# Designing a minibinder against the PpiC domain of PrsA

The target was the PpiC domain of the foldase PrsA from *Caldanaerobacter subterraneus* subsp. *tengcongensis*.

Target sequence: FEVMRARHILVADEKTAEDIYQRLMKGEDFAALAKEYSIDTATKDNGGDLGEFPHGVMVPEFEEAAFSLKLGEISKPVKTQYGYHIIKSEG

Starting binder: QSNQMIGGQFPPGASLQQQLRMVKRNIRQIKRIIRRVIRAIRRARGRDPREYRRLLRVLRLYIRILLQRIRQKRRVKRRIANQ

The predicted pose of the binder on its target:
């Protein structure tokens, strides 16, 4: 019964997701990019914060990617039926 | 708890019927997991106080999410009825 905390940025297309990923790798602020680019209106204005979530509640592709991250690690673009996610583990 | 992006939102372009099927499936899955968590709580009670308390917190999280999905299902059903 594992629980984790993460934040994410959701965009519609892979090219935008890849650009955001590269900018994050160069040290740009995750919360600022979420506010500017994320299409997830529920989280974009709060740093992309999803809070704590357990297994079985998120889309499988998102869940698999999120639970594979080490603390503080940022994922490459993850495709789901929602679009492309950039995920950062918060613990 | 922050907003649930994937569990709390539907894919772009999902019809109301698709939304209803998705949330119903999610509810069934969450209920099944809650029963497993309850069994684990019973096993930890009186044996492992730290694990018992951790599992109670896990249970509360699943119940909160379940209630959110039930409310979401009701909203989708109302929208279908109002077509």
């Amino acid at each position: 019964f594992e629980v984790m905390r993460a934040r994410h940025i959701l965009v519609a297309d892979e090219k935008t997701a890849e650009d955001i990923y590269q900018r994050l790798m160069k040290g740009e602020d995750f919360a600022a990019l979420a506010k500017e680019y994320s299409i997830d209106t529920a989280t974009k204005d709060n740093g992309g914060d999803l809070g704590e979530f357990p297994h079985g509640v998120m889309v499988p592709e998102f869940e698999e990617a999120a639970f594979s991250l080490k603390l503080g690690e940022i994922s490459k673009p993850v495709k789901t039926q929602y679009g492309y996610h950039i995920i950062k583990s918060e613990g | 708890q922050s907003n649930q992006m994937i569990g709390g939102q539907f894919p772009p372009g999902a019809s109301l019927q698709q939304q209803l099927r998705m949330v119903k499936r999610n509810i069934r899955q969450i209920k099944r997991i809650i029963r497993r968590v309850i069994r684990a709580i019973r096993r930890a009670r009186g044996r492992d106080p730290r694990e018992y308390r951790r599992l109670l917190r896990v249970l509360r999280l699943y119940i909160r999410i379940l209630l959110q999905r039930i409310r979401q299902k009701r909203r989708v059903k109302r929208r279908i009825a109002n077509q």

All structures and binding outcomes here were predicted in silico, not measured.

## The N-terminal loop and the helical face

Variant 1 combined S2N, G7V and Q9F in the binder's N-terminal loop with I30Q in helix 1. Gln9 had hydrogen-bonded to target Asp40 and Tyr82, and Ile30 had rested on target Val57. The variant ranked far lower than the start. In a shifted pose, Val7 reached target Met58 and Phe62, but Phe9 made neither hydrogen bond, a loss that may have outweighed the gain.

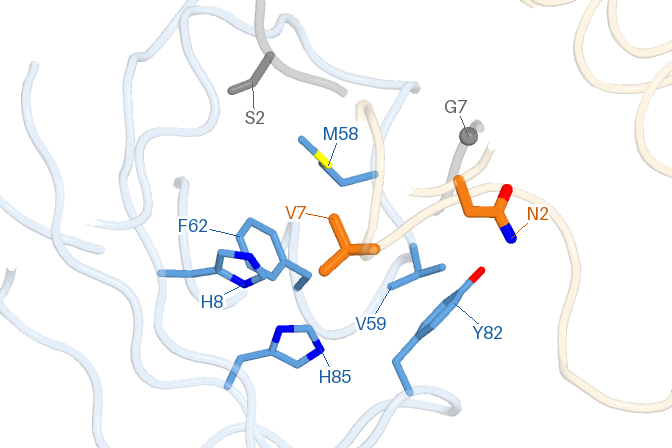
G7V and S2N near target Met58, Phe62 and Tyr82, with the old binder laid onto the new pose (old side chains gray, new ones orange, target residues blue). The close-ups each come from a single predicted structure, whose polar contacts are dashed; the description keeps to bonds found in a majority of the models.

Variant 2 made the swaps M5H, L55N, R57Y and L61H. Met5 had touched target His8, Tyr82 and His85; on helix 2, the leucines had covered target Phe1, Val3, Phe53 and Pro54, and Arg57 had paired with target Glu52. It underperformed heavily in silico and could not be placed reliably. Removing so much nonpolar surface along with a salt bridge was a plausible cause.

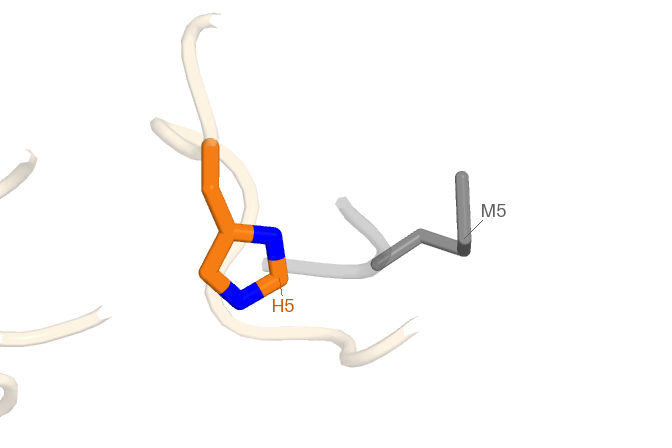
M5H, with the old binder laid onto the new pose.

Variant 3 carried M5K, I6A, P12Y and Y62M. Met5, Ile6 and Pro12 had all touched target Tyr82, while Tyr62 had hydrogen-bonded to the backbone of target His55. It ranked lower. The binder shifted, Lys5 and Ala6 came away, and Met62 kept its packing but lacked the hydrogen bond. Tyr12 added contacts with target Ala12 and Gly83, apparently too little compensation.

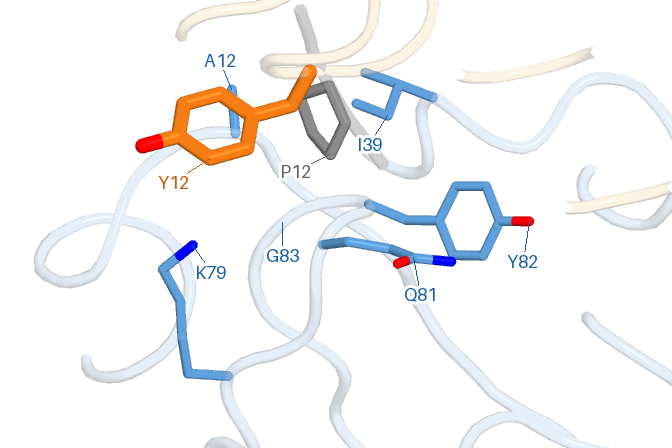
P12Y near target Ala12, Tyr82 and Gly83, with the binders overlaid.

Variant 4 introduced N3Q, Q9M, I33L and I65F. Gln9 had bonded to target Asp40 and Tyr82, Ile65 in helix 2 had lain against target Pro54 and Val57, and the other two had made only glancing contacts. It outperformed the start in silico and became the working design. As the pose shifted, Met9 reached target Leu10 while keeping the backbone bond to Tyr82, Leu33 settled on target Gly56, and Phe65 extended to target Phe53. Broader nonpolar packing probably helped, though no single swap could be credited.

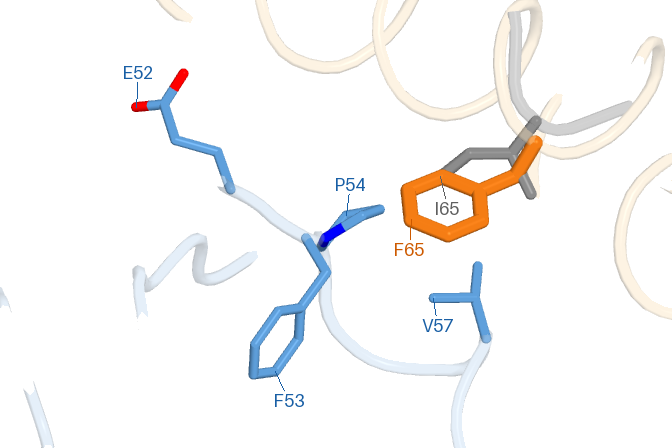
I65F beside target Phe53, Pro54 and Val57.

Variant 5 added G7T, Q29R and L61I. Gly7 had lacked a steady partner, Gln29 had bonded to the backbone of target Gly56, and Leu61 had touched target Val3, Glu52 and Pro54. It ranked slightly higher and was carried forward. Arg29 and Ile61 preserved the old contacts, so the new packing of Thr7 against target Val57 and Met58 was one possible contributor.

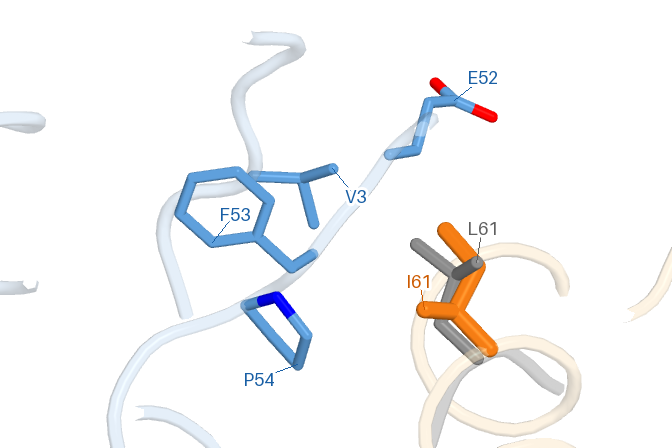
L61I among target Val3, Glu52 and Pro54.

## Around target Met58 and Pro54

Variant 6 combined S2N, Q4Y, M5S and K73E. Of the old residues, only Met5 had even brushed the target, at Met58. The ranking was essentially unchanged, and the swaps were not kept. Asn2 gained contacts with target Thr43, Asp49 and Leu50, perhaps offset by binder Pro11 leaving target Tyr82.

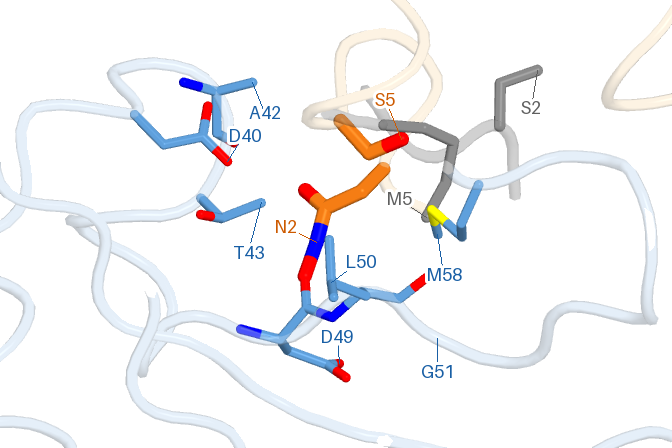
S2N and M5S near target Thr43, Asp49 and Leu50, with the binders overlaid.

Variant 7 placed aromatic rings through M5W, F10W, R29F and V37W. Met5 and Phe10 had grazed the target, Arg29 had bonded to target Gly56, and Val37 had leaned on target Phe1. It ranked far below the working design. No dependable pose emerged, so crowding by the larger side chains remained a conjecture.

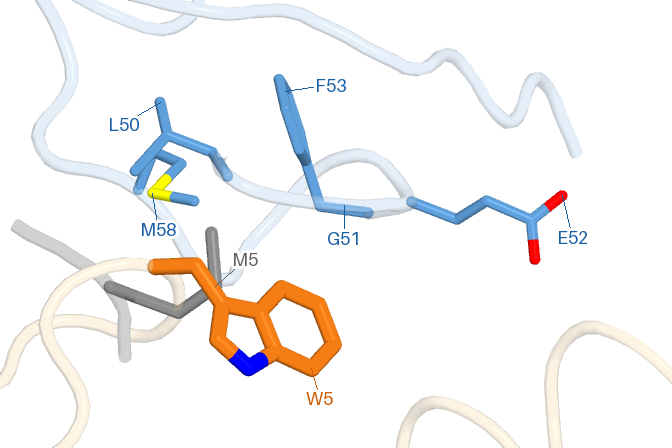
M5W near target Leu50, Phe53 and Met58.

Variant 8 made the swaps I6Y, F10L and I61F. Ile6 had contacted target His8 and Phe62, and Ile61 had contacted target Val3, Glu52 and Pro54. In silico, it underperformed by a wide margin. Tyr6 hydrogen-bonded to target His8 and Phe61 moved toward target Phe53 and Val57, but Met9 lost its packing on target Leu10 and its bond to Tyr82. The bulkier rings may have levered the loop out of position.

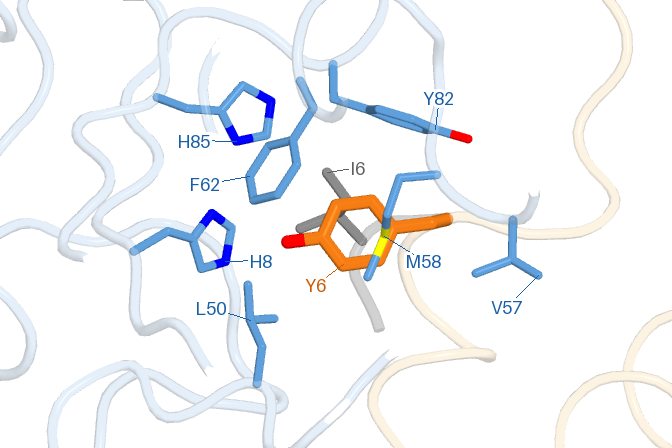
I6Y among target His8, Leu50, Met58 and Phe62.

Variant 9 carried Q3I, I30S and Y62F. Gln3 had touched target Leu50, Ile30 and Tyr62 had shared target Val57, and Tyr62 had also bonded to target His55. It ranked far lower, with no trustworthy placement. Phenylalanine lacks tyrosine's hydroxyl and serine offers little nonpolar surface, so either loss could have mattered.

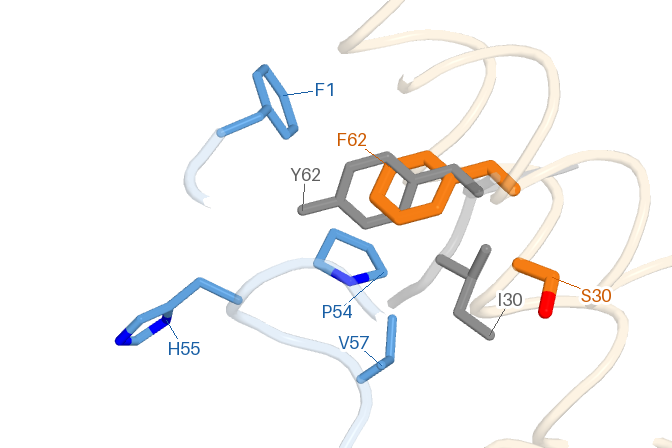
Y62F and I30S near target Pro54, His55 and Val57.

Variant 10 combined N26Q, I41V and F65Q. Only Phe65 had made steady contacts, with target Phe53, Pro54 and Val57. The variant underperformed in silico. Gln65 retained just Val57, suggesting that a flexible amide covered this nonpolar patch less well than a ring.

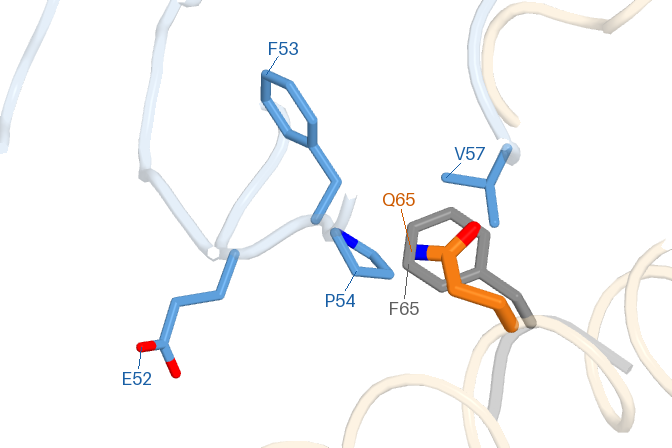
F65Q beside target Phe53, Pro54 and Val57.

## The loop beside target Asp40 and Tyr82

Variant 11 changed the loop with Q3V, I6T, T7W and M9E. Ile6 had touched target His8 and Phe62, Thr7 target Val57 and Met58, and Met9 target Leu10, Asp40 and Tyr82. It ranked lower. In a shifted pose, Trp7 spread over target Met58, Val59, Phe62 and their neighbors, but Thr6 disengaged and Glu9 kept only target Tyr82. A carboxylate probably sat poorly between the target's nonpolar Leu10 and acidic Asp40.

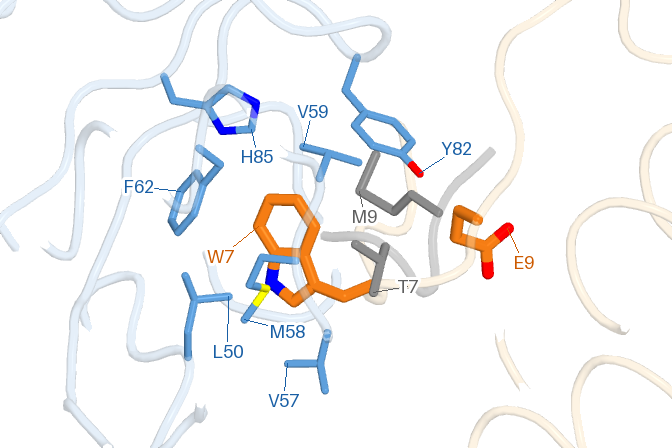
T7W and M9E near target Met58, Phe62 and Tyr82.

Variant 12 introduced T7V, R54Y and V58Y. Thr7 had lain on target Val57 and Met58; in helix 2, Arg54 had bonded to the backbone of target Phe1 and Val58 had touched target Val3. It ranked below the working design. Both tyrosines gained contacts at the target's N-terminus, but Val7 moved toward target Asp40 and Met9 left target Tyr82. The rearranged loop may have cost more than the helix gained.

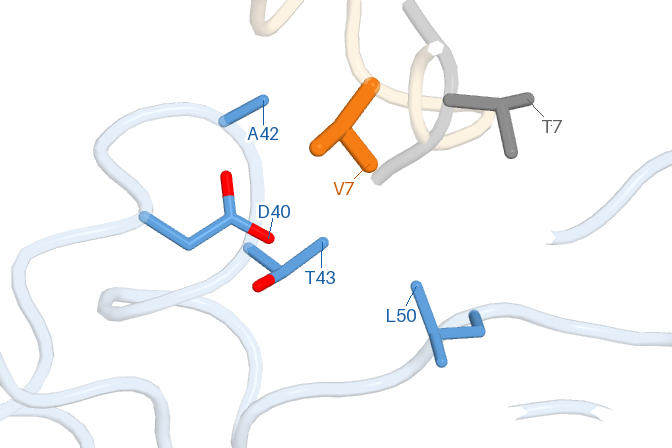
T7V near target Asp40, Ala42 and Thr43, with the binders overlaid.

Variant 13 joined T7A to the reversions Q3N, M9Q and F65I. Met9 had reached target Leu10, and Phe65 had spanned target Phe53, Pro54 and Val57. It underperformed in silico. Gln9 hydrogen-bonded to target Asp40 but missed Leu10, and Ile65 held only target Val57, consistent with a polar bond failing to replace lost packing.

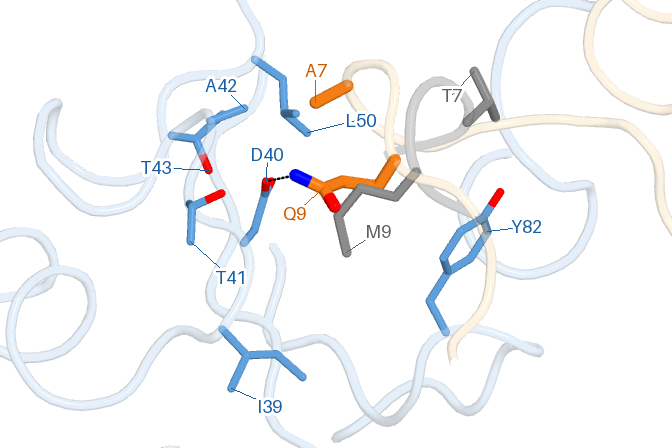
M9Q and T7A near target Asp40, Ala42 and Tyr82.

Variant 14 carried Q4W, I6M, T7V and F10H. Ile6 had rested on target His8 and Phe62, and Thr7 on target Val57 and Met58; the others had made little or no contact. It ranked about level and was set aside. The pose shifted, and Trp4 took over target Leu10 and Tyr82 from Met9, hinting that another nonpolar residue could cover the same surface.

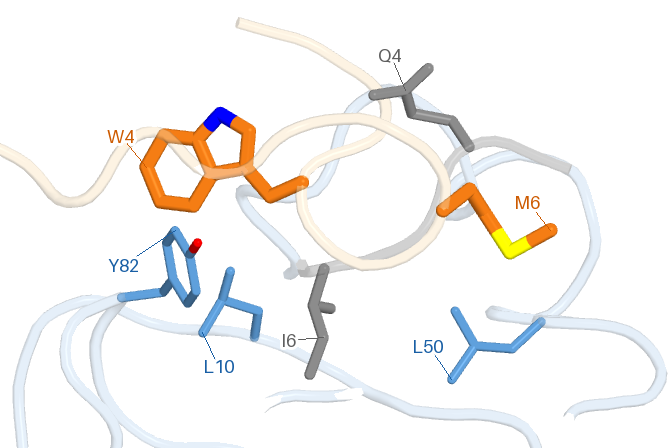
I6M and Q4W near target Leu10, Leu50 and Tyr82, with the binders overlaid.

## The periphery and the helix contacts

Variant 15 combined S2N, Q4Y and A14M in the loop with Q19R in helix 1. None of the old residues had a steady target partner. It slightly outperformed the working design in silico and replaced it. The new residues had no steady partners either, so the contacts did not explain the gain.

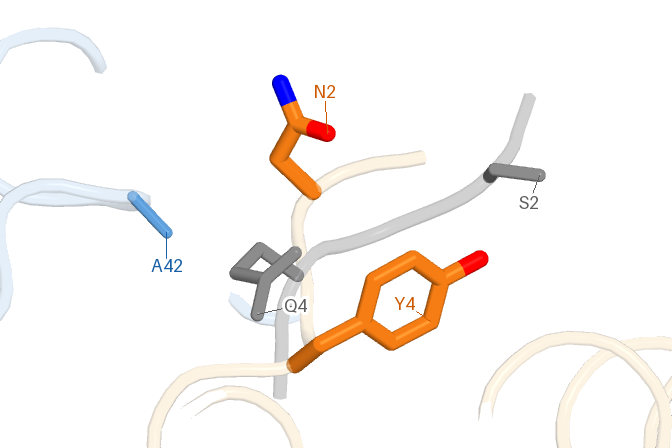
Q4Y and S2N with target Ala42.

Variant 16 made the swaps N2R, M5Y, R36M and R69W. Met5 had touched target His85, Arg36 had lain on target Phe1, and Arg69 in helix 2 had bonded to the backbone of target Val57. It ranked lower. Tyr5 moved to target Leu50 and Met58 and Met36 kept target Phe1, but Trp69 found no partner. The missing bond and a shift that took Met9 off target Leu10 may both have contributed.

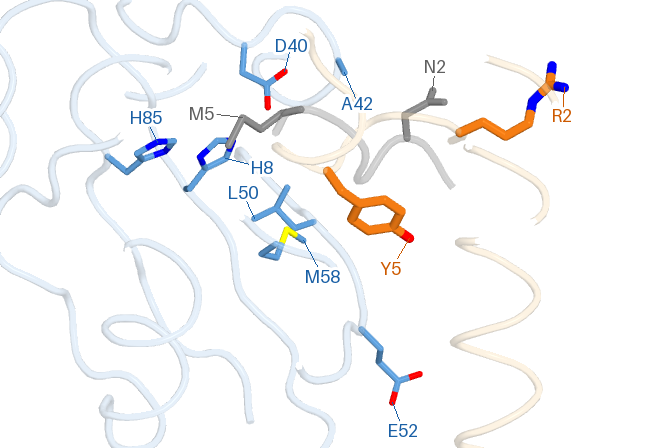
M5Y and N2R near target Leu50, Met58 and His85.

Variant 17 applied Q3N, T7A and F65I. In this working design, Gln3 and Thr7 had no steady contacts, while Phe65 covered target Phe53, Pro54, Val57 and Met58. The variant ranked far lower. Ile65 reached neither Phe53 nor Met58, and Ala7 engaged target Asp40 as Met9 lost it, along with Leu10 and the bond to Tyr82. Both helix and loop probably suffered.

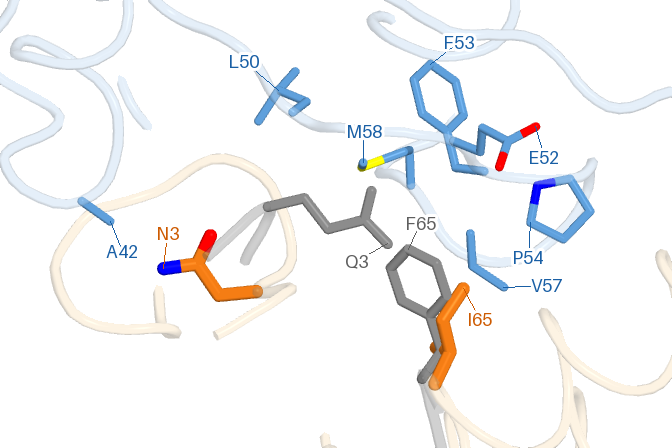
F65I and Q3N with target Ala42, Phe53, Pro54 and Met58.

Variant 18 restored starting residues through Q3N, M9Q, I61L and F65I. Met9 had covered target Leu10, Asp40 and Tyr82, while Ile61 and Phe65 had shared target Pro54. It underperformed in silico. Leu61 matched the old contacts and Asn3 gained bonds along target Leu50 to Glu52, but Gln9 and Ile65 packed less extensively, again the likely cost.

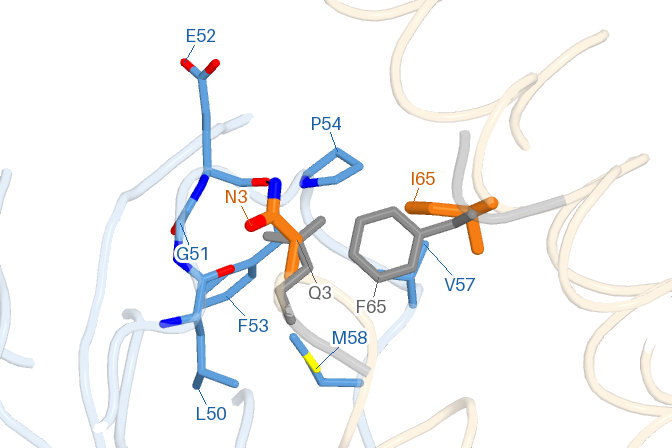
Q3N and F65I near target Leu50, Glu52, Phe53 and Pro54.

Variant 19 combined I6M, R36L and V37K. Ile6 had nestled among target Met58, Val59, Phe62, Tyr82 and His85, and the two helix 1 residues had touched target Phe1. It ranked lower. Lys37 formed a salt bridge with target Glu2, but the pose shifted and Met6 and Leu36 lost contact. The charge pair apparently could not make up for that packing.

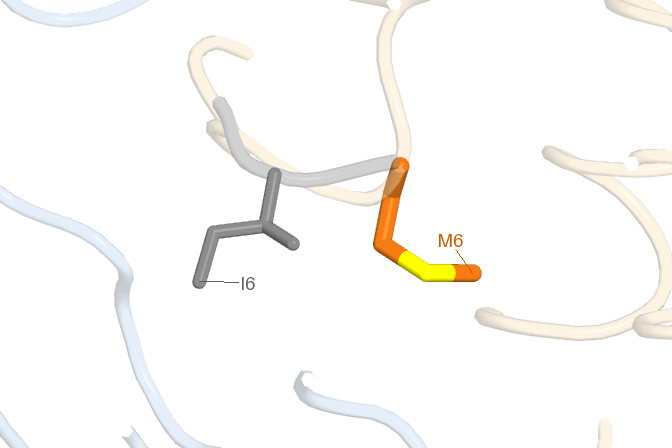
I6M, with the old binder laid onto the new pose.

## What the target wants from a binder

Variant 15 was the best design, ranking far higher than the start with a confidently predicted interface. It accumulated N3Q, Q9M, I33L and I65F, then G7T, Q29R and L61I, then S2N, Q4Y, A14M and Q19R.

Final binder: QNQYMITGMFPPGMSLQQRLRMVKRNIRRIKRLIRRVIRAIRRARGRDPREYRRLLRVLRIYIRFLLQRIRQKRRVKRRIANQ

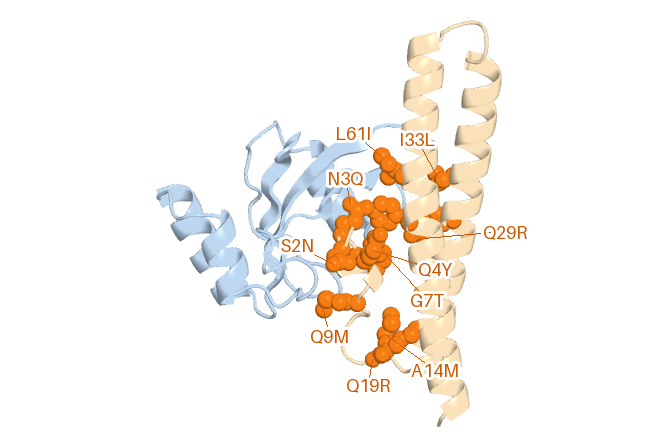
The final complex, with the target pale blue, the binder pale orange and side chains that differ from the start as orange spheres.

Because the swaps came in groups, each preference is an inference. In the binder's loop, the predictions favored Ile6 against target Met58 and Phe62, and Pro11 against target Gln81 and Tyr82. At position 9 they favored a flexible, nonpolar methionine that reached target Leu10 while its backbone bonded to Tyr82.

On the helices, they favored aromatic Phe65 over target Phe53, Pro54, Val57 and Met58; every variant that replaced it ranked lower. Aliphatic Ile30, Leu33 and Ile61 extended this packing, while Arg36, Val37, Ala40 and Leu55 surrounded target Phe1. Binder Arg54, Tyr62 and Arg69 supplied hydrogen bonds to the target's backbone.

The predictions disfavored combinations that made the nonpolar helical contacts polar, removed the bonding groups of Tyr62 or Arg69, or added several bulky rings at once. New contacts seldom paid when they displaced established ones.